A leucine on the last helix of arsenate reductase, from a Flavobacteriales bacterium, lay at the heart of the site addressed here by a 70-residue minibinder. All structures and effects on binding came from computational prediction, and none was measured in a laboratory.

Target sequence: MLKATFFYLKTCDTCRRILKELSVPDGLVLREIKTSPVTPTELENIKDHFASYEELFNKRAVKFRSIDSSSFKDVDYKKLLLSDYTFLKRPVLLMEDKAFAGNSKATVLQMMLALKQK

Starting binder: QRRLSREEEEALERAFRRYLRIAEVELGDPEAAAKVRHFFRNMSPEDIEEALEEEREYERRRRKRRKKNQ

Computed backbone of the complex, before any changes:
Amino acid sequence: MLKATFFYLKTCDTCRRILKELSVPDGLVLREIKTSPVTPTELENIKDHFASYEELFNKRAVKFRSIDSSSFKDVDYKKLLLSDYTFLKRPVLLMEDKAFAGNSKATVLQMMLALKQK
Amino acid sequence: QRRLSREEEEALERAFRRYLRIAEVELGDPEAAAKVRHFFRNMSPEDIEEALEEEREYERRRRKRRKKNQ
Repeated sequence: MLKATFFYLKTCDTCRRILKELSVPDGLVLREIKTSPVTPTELENIKDHFASYEELFNKRAVKFRSIDSSSFKDVDYKKLLLSDYTFLKRPVLLMEDKAFAGNSKATVLQMMLALKQK
Repeated sequence: QRRLSREEEEALERAFRRYLRIAEVELGDPEAAAKVRHFFRNMSPEDIEEALEEEREYERRRRKRRKKNQ
């Protein structure tokens, strides 16, 4: 049984294009992160598959441009990730044993292969 | 325009063979295999750096899983 969640932003054209490329399998849960922000528990479940919260962080977010991050520890990225949906990289695919974050071609290829494996 | 080390070239080859095995053997999906081959043959410099980072993360996660299972 597929246990996978796709976290995305409805207004993000790149996220929508990726979703179409993945040929969404039955059982994939879609989470729109503006209306239903990632909870602390969900963020921890995602982060368990990465080396740091910084790897999940969208440094291109407009709100980040006004923040001095020169002395950031990883916990500072965690706090921002929980404060505003725009700080999370998108899309994120969370599966039981794997997670992927971002829109690079390598990441999207991995998402496709992982979903086809079920 | 950086040159890849031997270790980096070997890492990309490992990633390629792993993805291709998934597509060809585990899935039996020739369209997925074609996408894997196309990606690795047409990587931009940015694609290369991202694929290398993903392979490092894969190896780190694999080592962590082995220790948990002991």

That leucine, the target's Leu113, met the binder's Tyr19 and Ile22 from helix 1 and Val36 from helix 2. The binder's third helix reached toward the target's Ser104, Gln110 and Glu55. Every change below was made in the binder, and each candidate was compared with the incumbent, the best design up to that point.

## Candidate 1

Together, V36Y and R60A were predicted to weaken the interaction greatly. Val36 had rested against the target's Leu113, while Arg60 in helix 3 only grazed the target's Ala51. No reliable pose emerged. Crowding by tyrosine was a possible cause, but this pair could not separate the two effects.

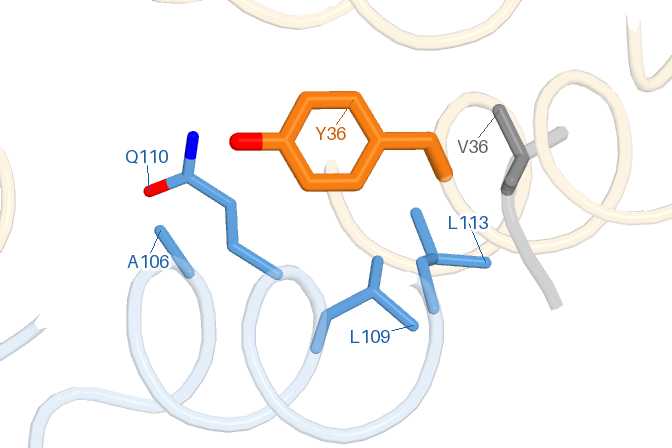
V36Y near the target's Ala106, Leu109, Gln110 and Leu113, with the old side chain gray, the new one orange and target residues blue. Dashes in these pictures mark polar contacts in a single prediction; the text goes by what most predictions agree on, which may be fewer bonds.

## Candidate 2

Within the binder, R61E decreased predicted affinity. Arg61 in helix 3 had brushed the target's His49, and glutamate also approached Asp48. Placing an acid near this acidic target residue may have outweighed the contacts gained elsewhere.

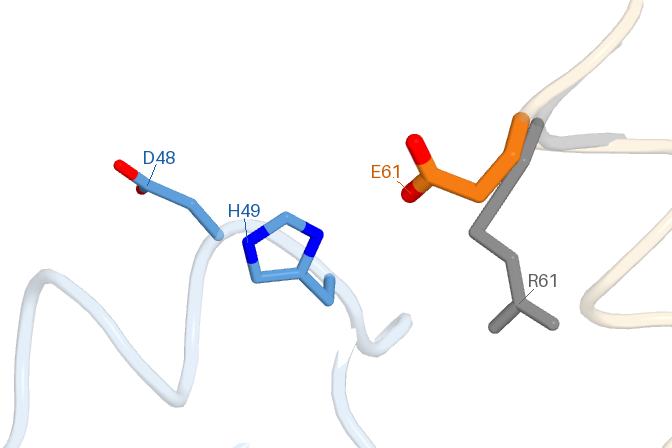
R61E beside the target's Asp48 and His49.

## Candidate 3

Our model estimated that I22L, L27Y and E50D diminished binding. In helix 1, Leu22 lost isoleucine's contacts with the target's Leu113 and Gln117. Tyr27 hydrogen-bonded to the Leu113 backbone but left Lys116, and the binder's Glu26 lost its hydrogen bond to Gln117. Asp50 stayed against the target's Ser104, so the losses pointed tentatively to helix 1.

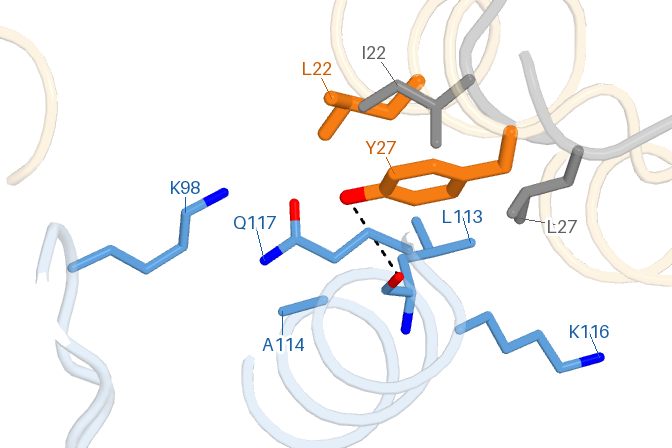
L27Y and I22L near the target's Leu113, Lys116 and Gln117.

## Candidate 4

V36I was probably a neutral change, according to the prediction. Isoleucine lay against the target's Leu113 as valine had, suggesting room for one more carbon on a branched, nonpolar side chain. The starting design remained the incumbent.

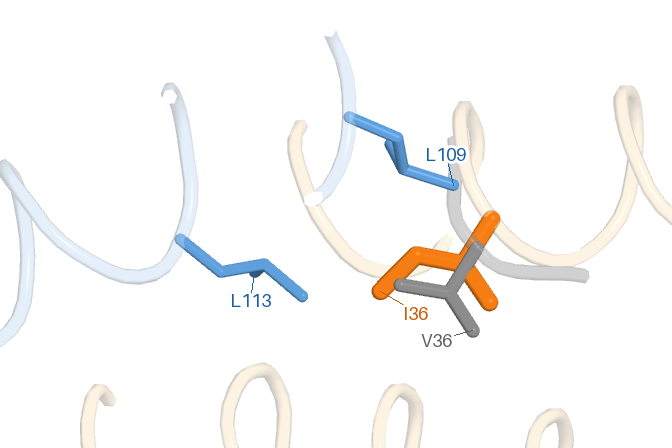
V36I beside the target's Leu109 and Leu113.

## Candidate 5

With E26Y and D29Q in place, the modelled binder plausibly bound far worse, and it could not be placed with confidence. Glu26 had hydrogen-bonded to the target's Gln117, and Asp29, in the following loop, had formed a salt bridge with Lys116. Removing both acids probably loosened this edge, although their separate contributions were unknown.

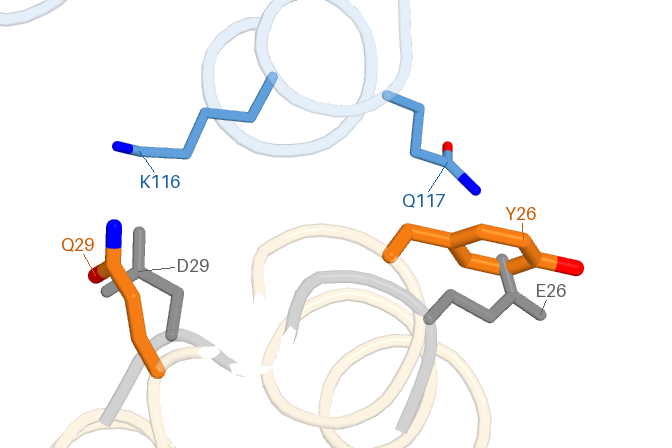
D29Q and E26Y, laid onto the earlier pose, near the target's Lys116 and Gln117.

## Candidate 6

Once E57A was in the sequence, expected affinity was higher. Glu57 in helix 3 had sat close to the target's Glu55, and alanine, which scarcely reached it, presumably relieved the repulsion. The binder's Val36, Asp47 and Arg61 also gained contacts with the target's Leu109, Lys105 and Phe50, respectively. This candidate became the incumbent.

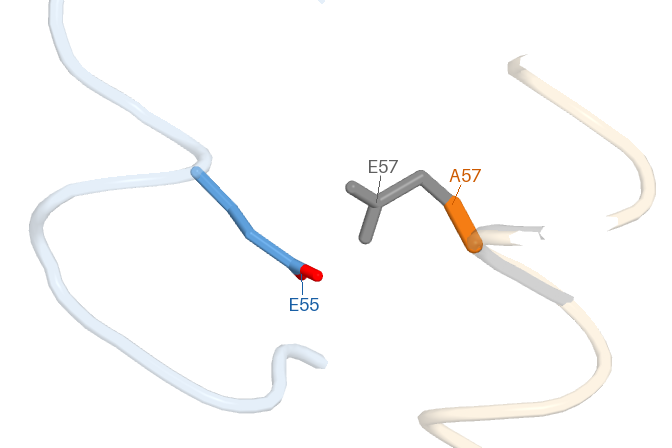
E57A beside the target's Glu55, with the old binder laid onto the new pose.

## Candidate 7

A57F weakened the predicted interaction. The ring pressed against the target's His49, Phe50 and Glu55, yet the added contact brought no benefit. A bulky nonpolar group may have suited this partly charged surface poorly, and Ala57 was retained.

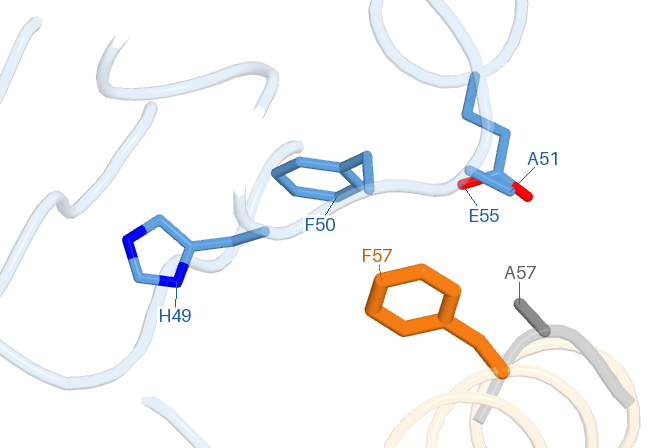
A57F among the target's His49, Phe50, Ala51 and Glu55.

## Candidate 8

The changes L27G, D29F and E54D decreased computed affinity. Glycine gave up most of leucine's contact with the target's Lys116 and Gln117. Phe29 lay against Leu113 and Lys116 but could not form the salt bridge, and the shorter Asp54 in helix 3 no longer hydrogen-bonded to Gln110. Any of these losses could have contributed.

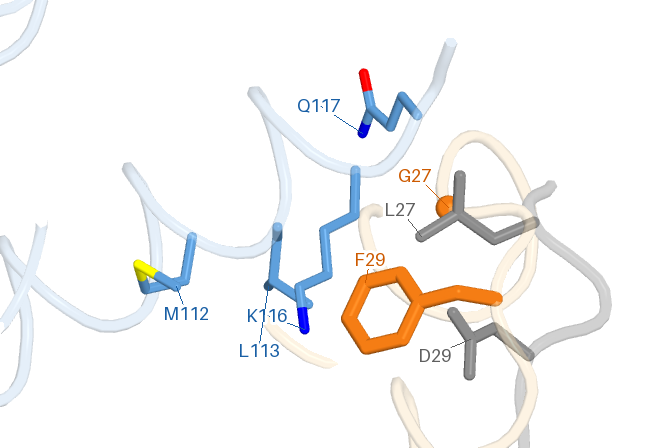
D29F and L27G near the target's Met112, Leu113, Lys116 and Gln117.

## Candidate 9

The model estimated that R21H, I22V and K64F boosted binding. Position 21 had no persistent target contact before or after, and Val22 kept Gln117 while drawing back from Leu113. In helix 3, Lys64 had hydrogen-bonded to the backbone of the target's Phe50 but sat near the positive Lys47. Phenylalanine traded both for nonpolar contact with the target's Phe50 and Ala51. All three changes were carried forward, with none individually credited.

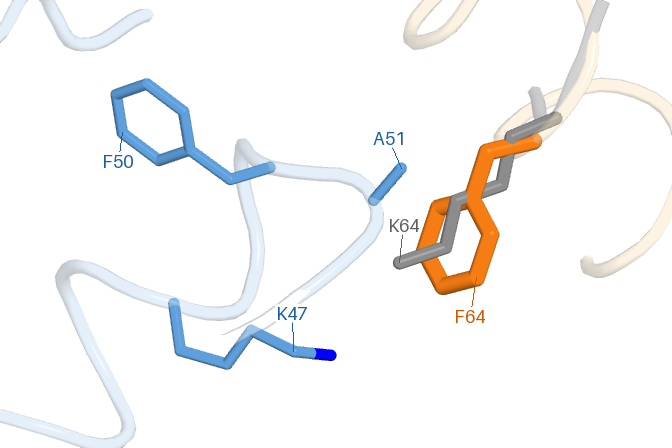
K64F near the target's Lys47, Phe50 and Ala51.

## Candidate 10

V36Y alone gave what was predicted to be a far worse binder, with no dependable pose. Valine had nestled against the target's Leu109 and Leu113. Since isoleucine had been tolerated, tyrosine was probably too large for this space, which could also account for candidate 1.

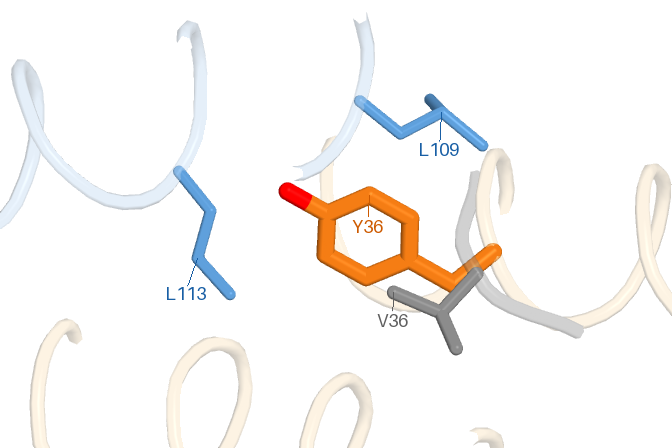
V36Y beside the target's Leu109 and Leu113.

## Candidate 11

With Y19F and E54L in place, the binder was predicted to bind better. Phe19 gave up tyrosine's hydrogen bond to the target's Gln110 and its contact with Leu113, lying instead on Ala106, Leu109 and Gln110. Leu54 exchanged hydrogen bonds to Thr107 and Gln110 for close contact with those residues and Ala106. The pair apparently formed a better nonpolar cover for this target helix and entered the incumbent.

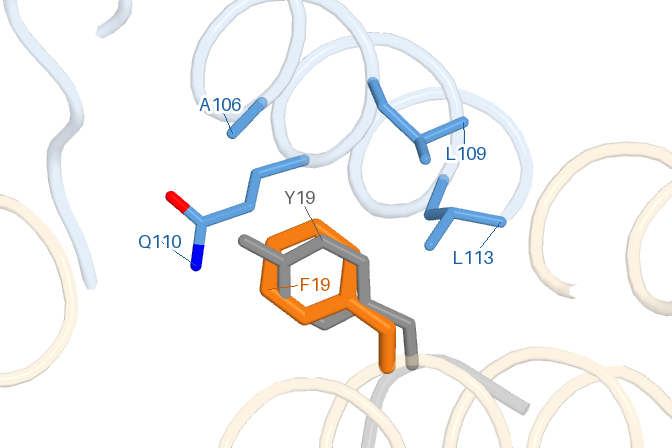
Y19F against the target's Ala106, Leu109, Gln110 and Leu113.

## Candidate 12

Once F19L, V36I and F64K were introduced, expected affinity was lower. Leu19 touched the target's Gln110 and Leu113 but abandoned Ala106 and Leu109, while Ile36 met both leucines. Lys64 swapped contact with the target's Phe50 and Ala51 for a hydrogen bond to the Asp48 backbone. V36I had earlier been neutral, so suspicion fell on the lost rings, without isolating either.

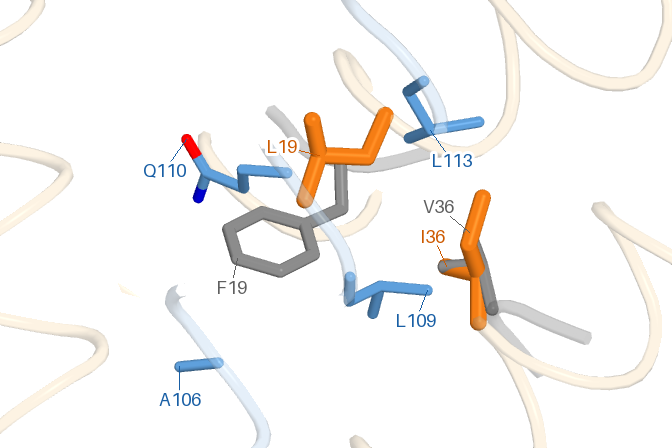
F19L and V36I near the target's Ala106, Leu109, Gln110 and Leu113.

## Candidate 13

E50Q and A51F, both in helix 3, sharply weakened the modelled interaction. Gln50 still met the target's Ser104. Phe51 pressed on the target's Ala106, which alanine had only skimmed; the pose shifted, and the binder's Phe19 lost Ala106. The new ring may have wedged the helices apart, though the lost charge could also have mattered.

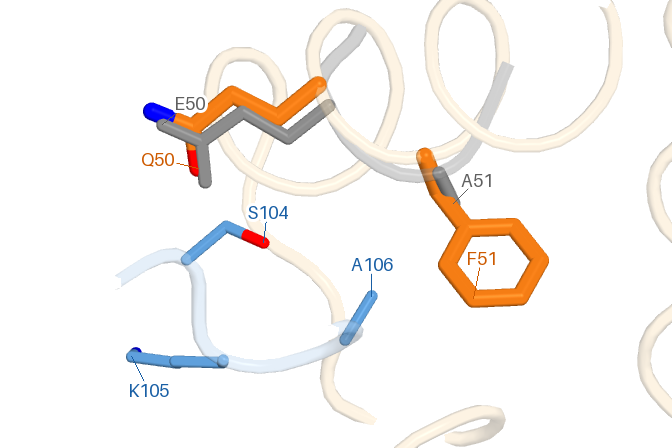
E50Q and A51F near the target's Ser104, Lys105 and Ala106.

## Candidate 14

The E50D change did not appreciably alter predicted affinity. Aspartate kept both the negative charge and the contact with the target's Ser104, so side-chain length seemed unimportant here. The incumbent kept Glu50.

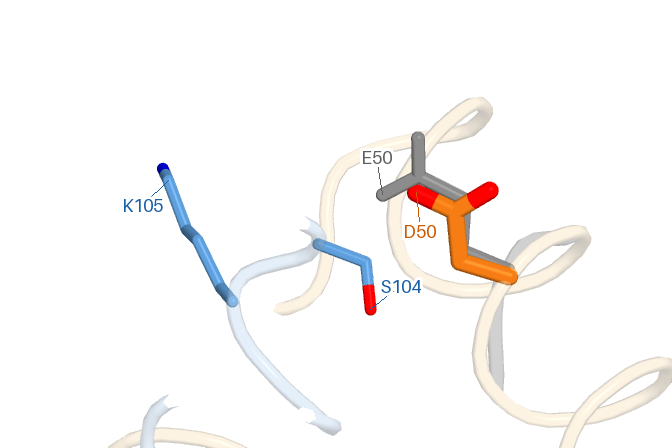
E50D beside the target's Ser104 and Lys105.

## Candidate 15

Our model estimated that L27F, V36N and F64Y greatly diminished binding, leaving the pose unresolved. Leu27 had spanned the target's Leu113, Lys116 and Gln117, Val36 had met Leu113, and Phe64 had covered the target's Phe50 and Ala51. A polar asparagine facing leucine was a plausible liability, as was a ring at position 27, but neither was tested alone.

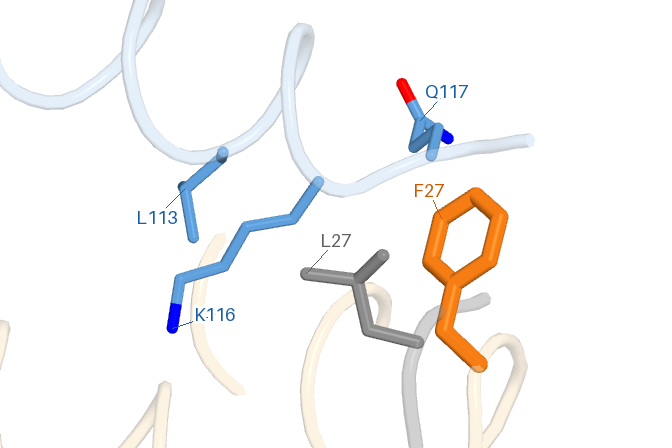
L27F, laid onto the earlier pose, near the target's Leu113, Lys116 and Gln117.

## Candidate 16

L27I with K68R was computed to be roughly neutral and was not adopted. Isoleucine preserved leucine's contacts with the target's Leu113, Lys116 and Gln117. Near the end of helix 3, Arg68 lost lysine's salt bridge to the target's Asp48, suggesting that this pairing contributed little.

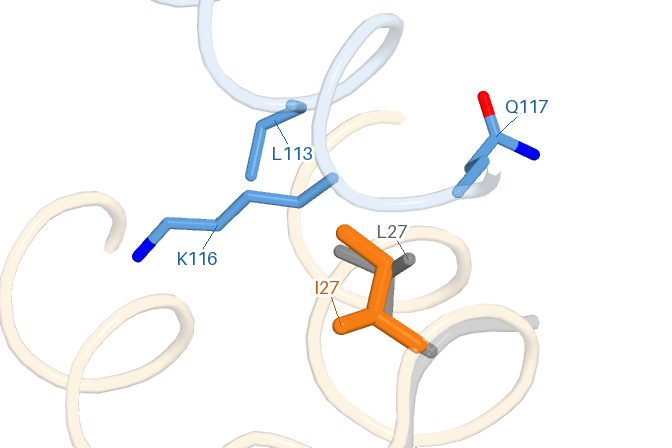
L27I against the target's Leu113, Lys116 and Gln117.

## Candidate 17

Carrying A23M and F39N, the binder was predicted to bind far worse, and no trustworthy complex was obtained. Ala23 in helix 1 had lain just within reach of the target's Leu113, and Phe39 in helix 2 had covered Lys105, Ala106 and Leu109. Asparagine probably could not replace that broad nonpolar surface, and methionine may have added crowding.

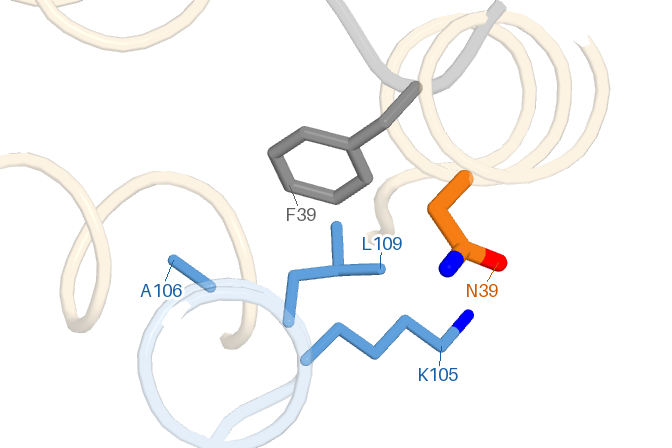
F39N near the target's Lys105, Ala106 and Leu109.

## Candidate 18

Once R61A, F64K and K68L were in the sequence, expected affinity was higher. Ala61 kept contact with the target's Phe50 but lost arginine's salt bridge to Glu55. Lys64 regained its hydrogen bond to the Phe50 backbone and its proximity to the target's Lys47, while Leu68 parted from Asp48. These contacts did not readily explain the gain. All three changes were kept.

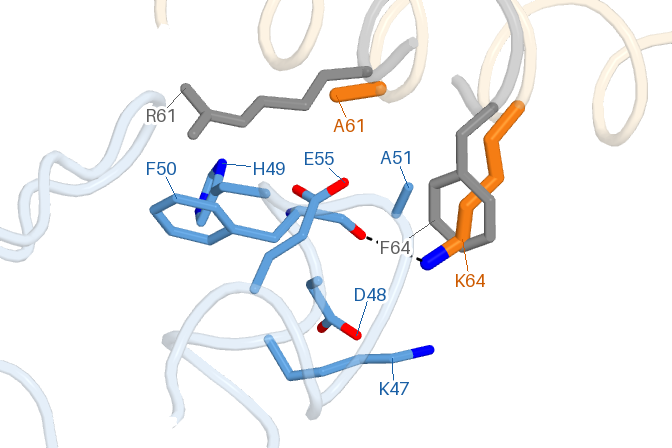
F64K and R61A near the target's Lys47, Asp48, His49, Phe50, Ala51 and Glu55.

## The resulting design

Candidate 18 was the best overall, with a confidently modelled interface and far better predicted binding than the start. It carried Y19F, R21H, I22V, E54L, E57A, R61A and K68L, and position 64 had returned to lysine.

Final binder: QRRLSREEEEALERAFRRFLHVAEVELGDPEAAAKVRHFFRNMSPEDIEEALELERAYERARRKRRKLNQ

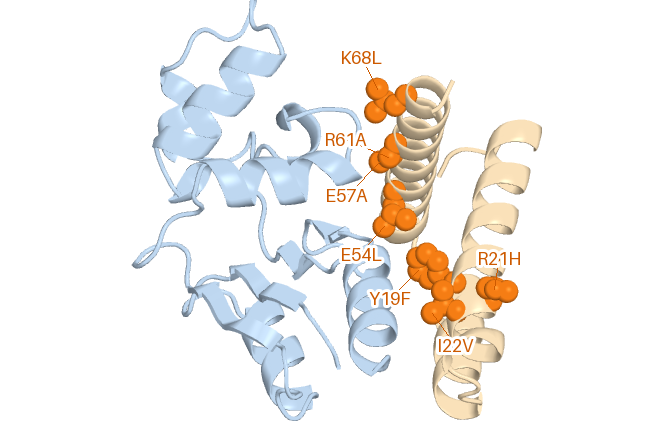
The final complex, with the target pale blue, the binder pale orange and side chains differing from the start shown as orange spheres.

The predictions favored nonpolar coverage of the target helix from Ala106 to Leu113. In the binder, this came from phenylalanines at 19 and 39, leucine at 54, valine at 22, and leucine or isoleucine at 27. Position 36 accepted valine or isoleucine but not tyrosine, the clearest sign of a size limit.

At the edges, the predictions favored retaining the binder's Glu26 and Asp29 opposite the target's Gln117 and Lys116, and either acid at 50 beside Ser104. Near the target's Glu55, which paired with the binder's Arg60 in the final model, alanine at 57 was preferred to glutamate or phenylalanine. Position 64 showed no consistent preference between lysine and phenylalanine. An acid at 61 was disfavored and, on the weaker evidence of combined changes, so were rings at 27 or 51, glycine at 27, and asparagine at 36 or 39.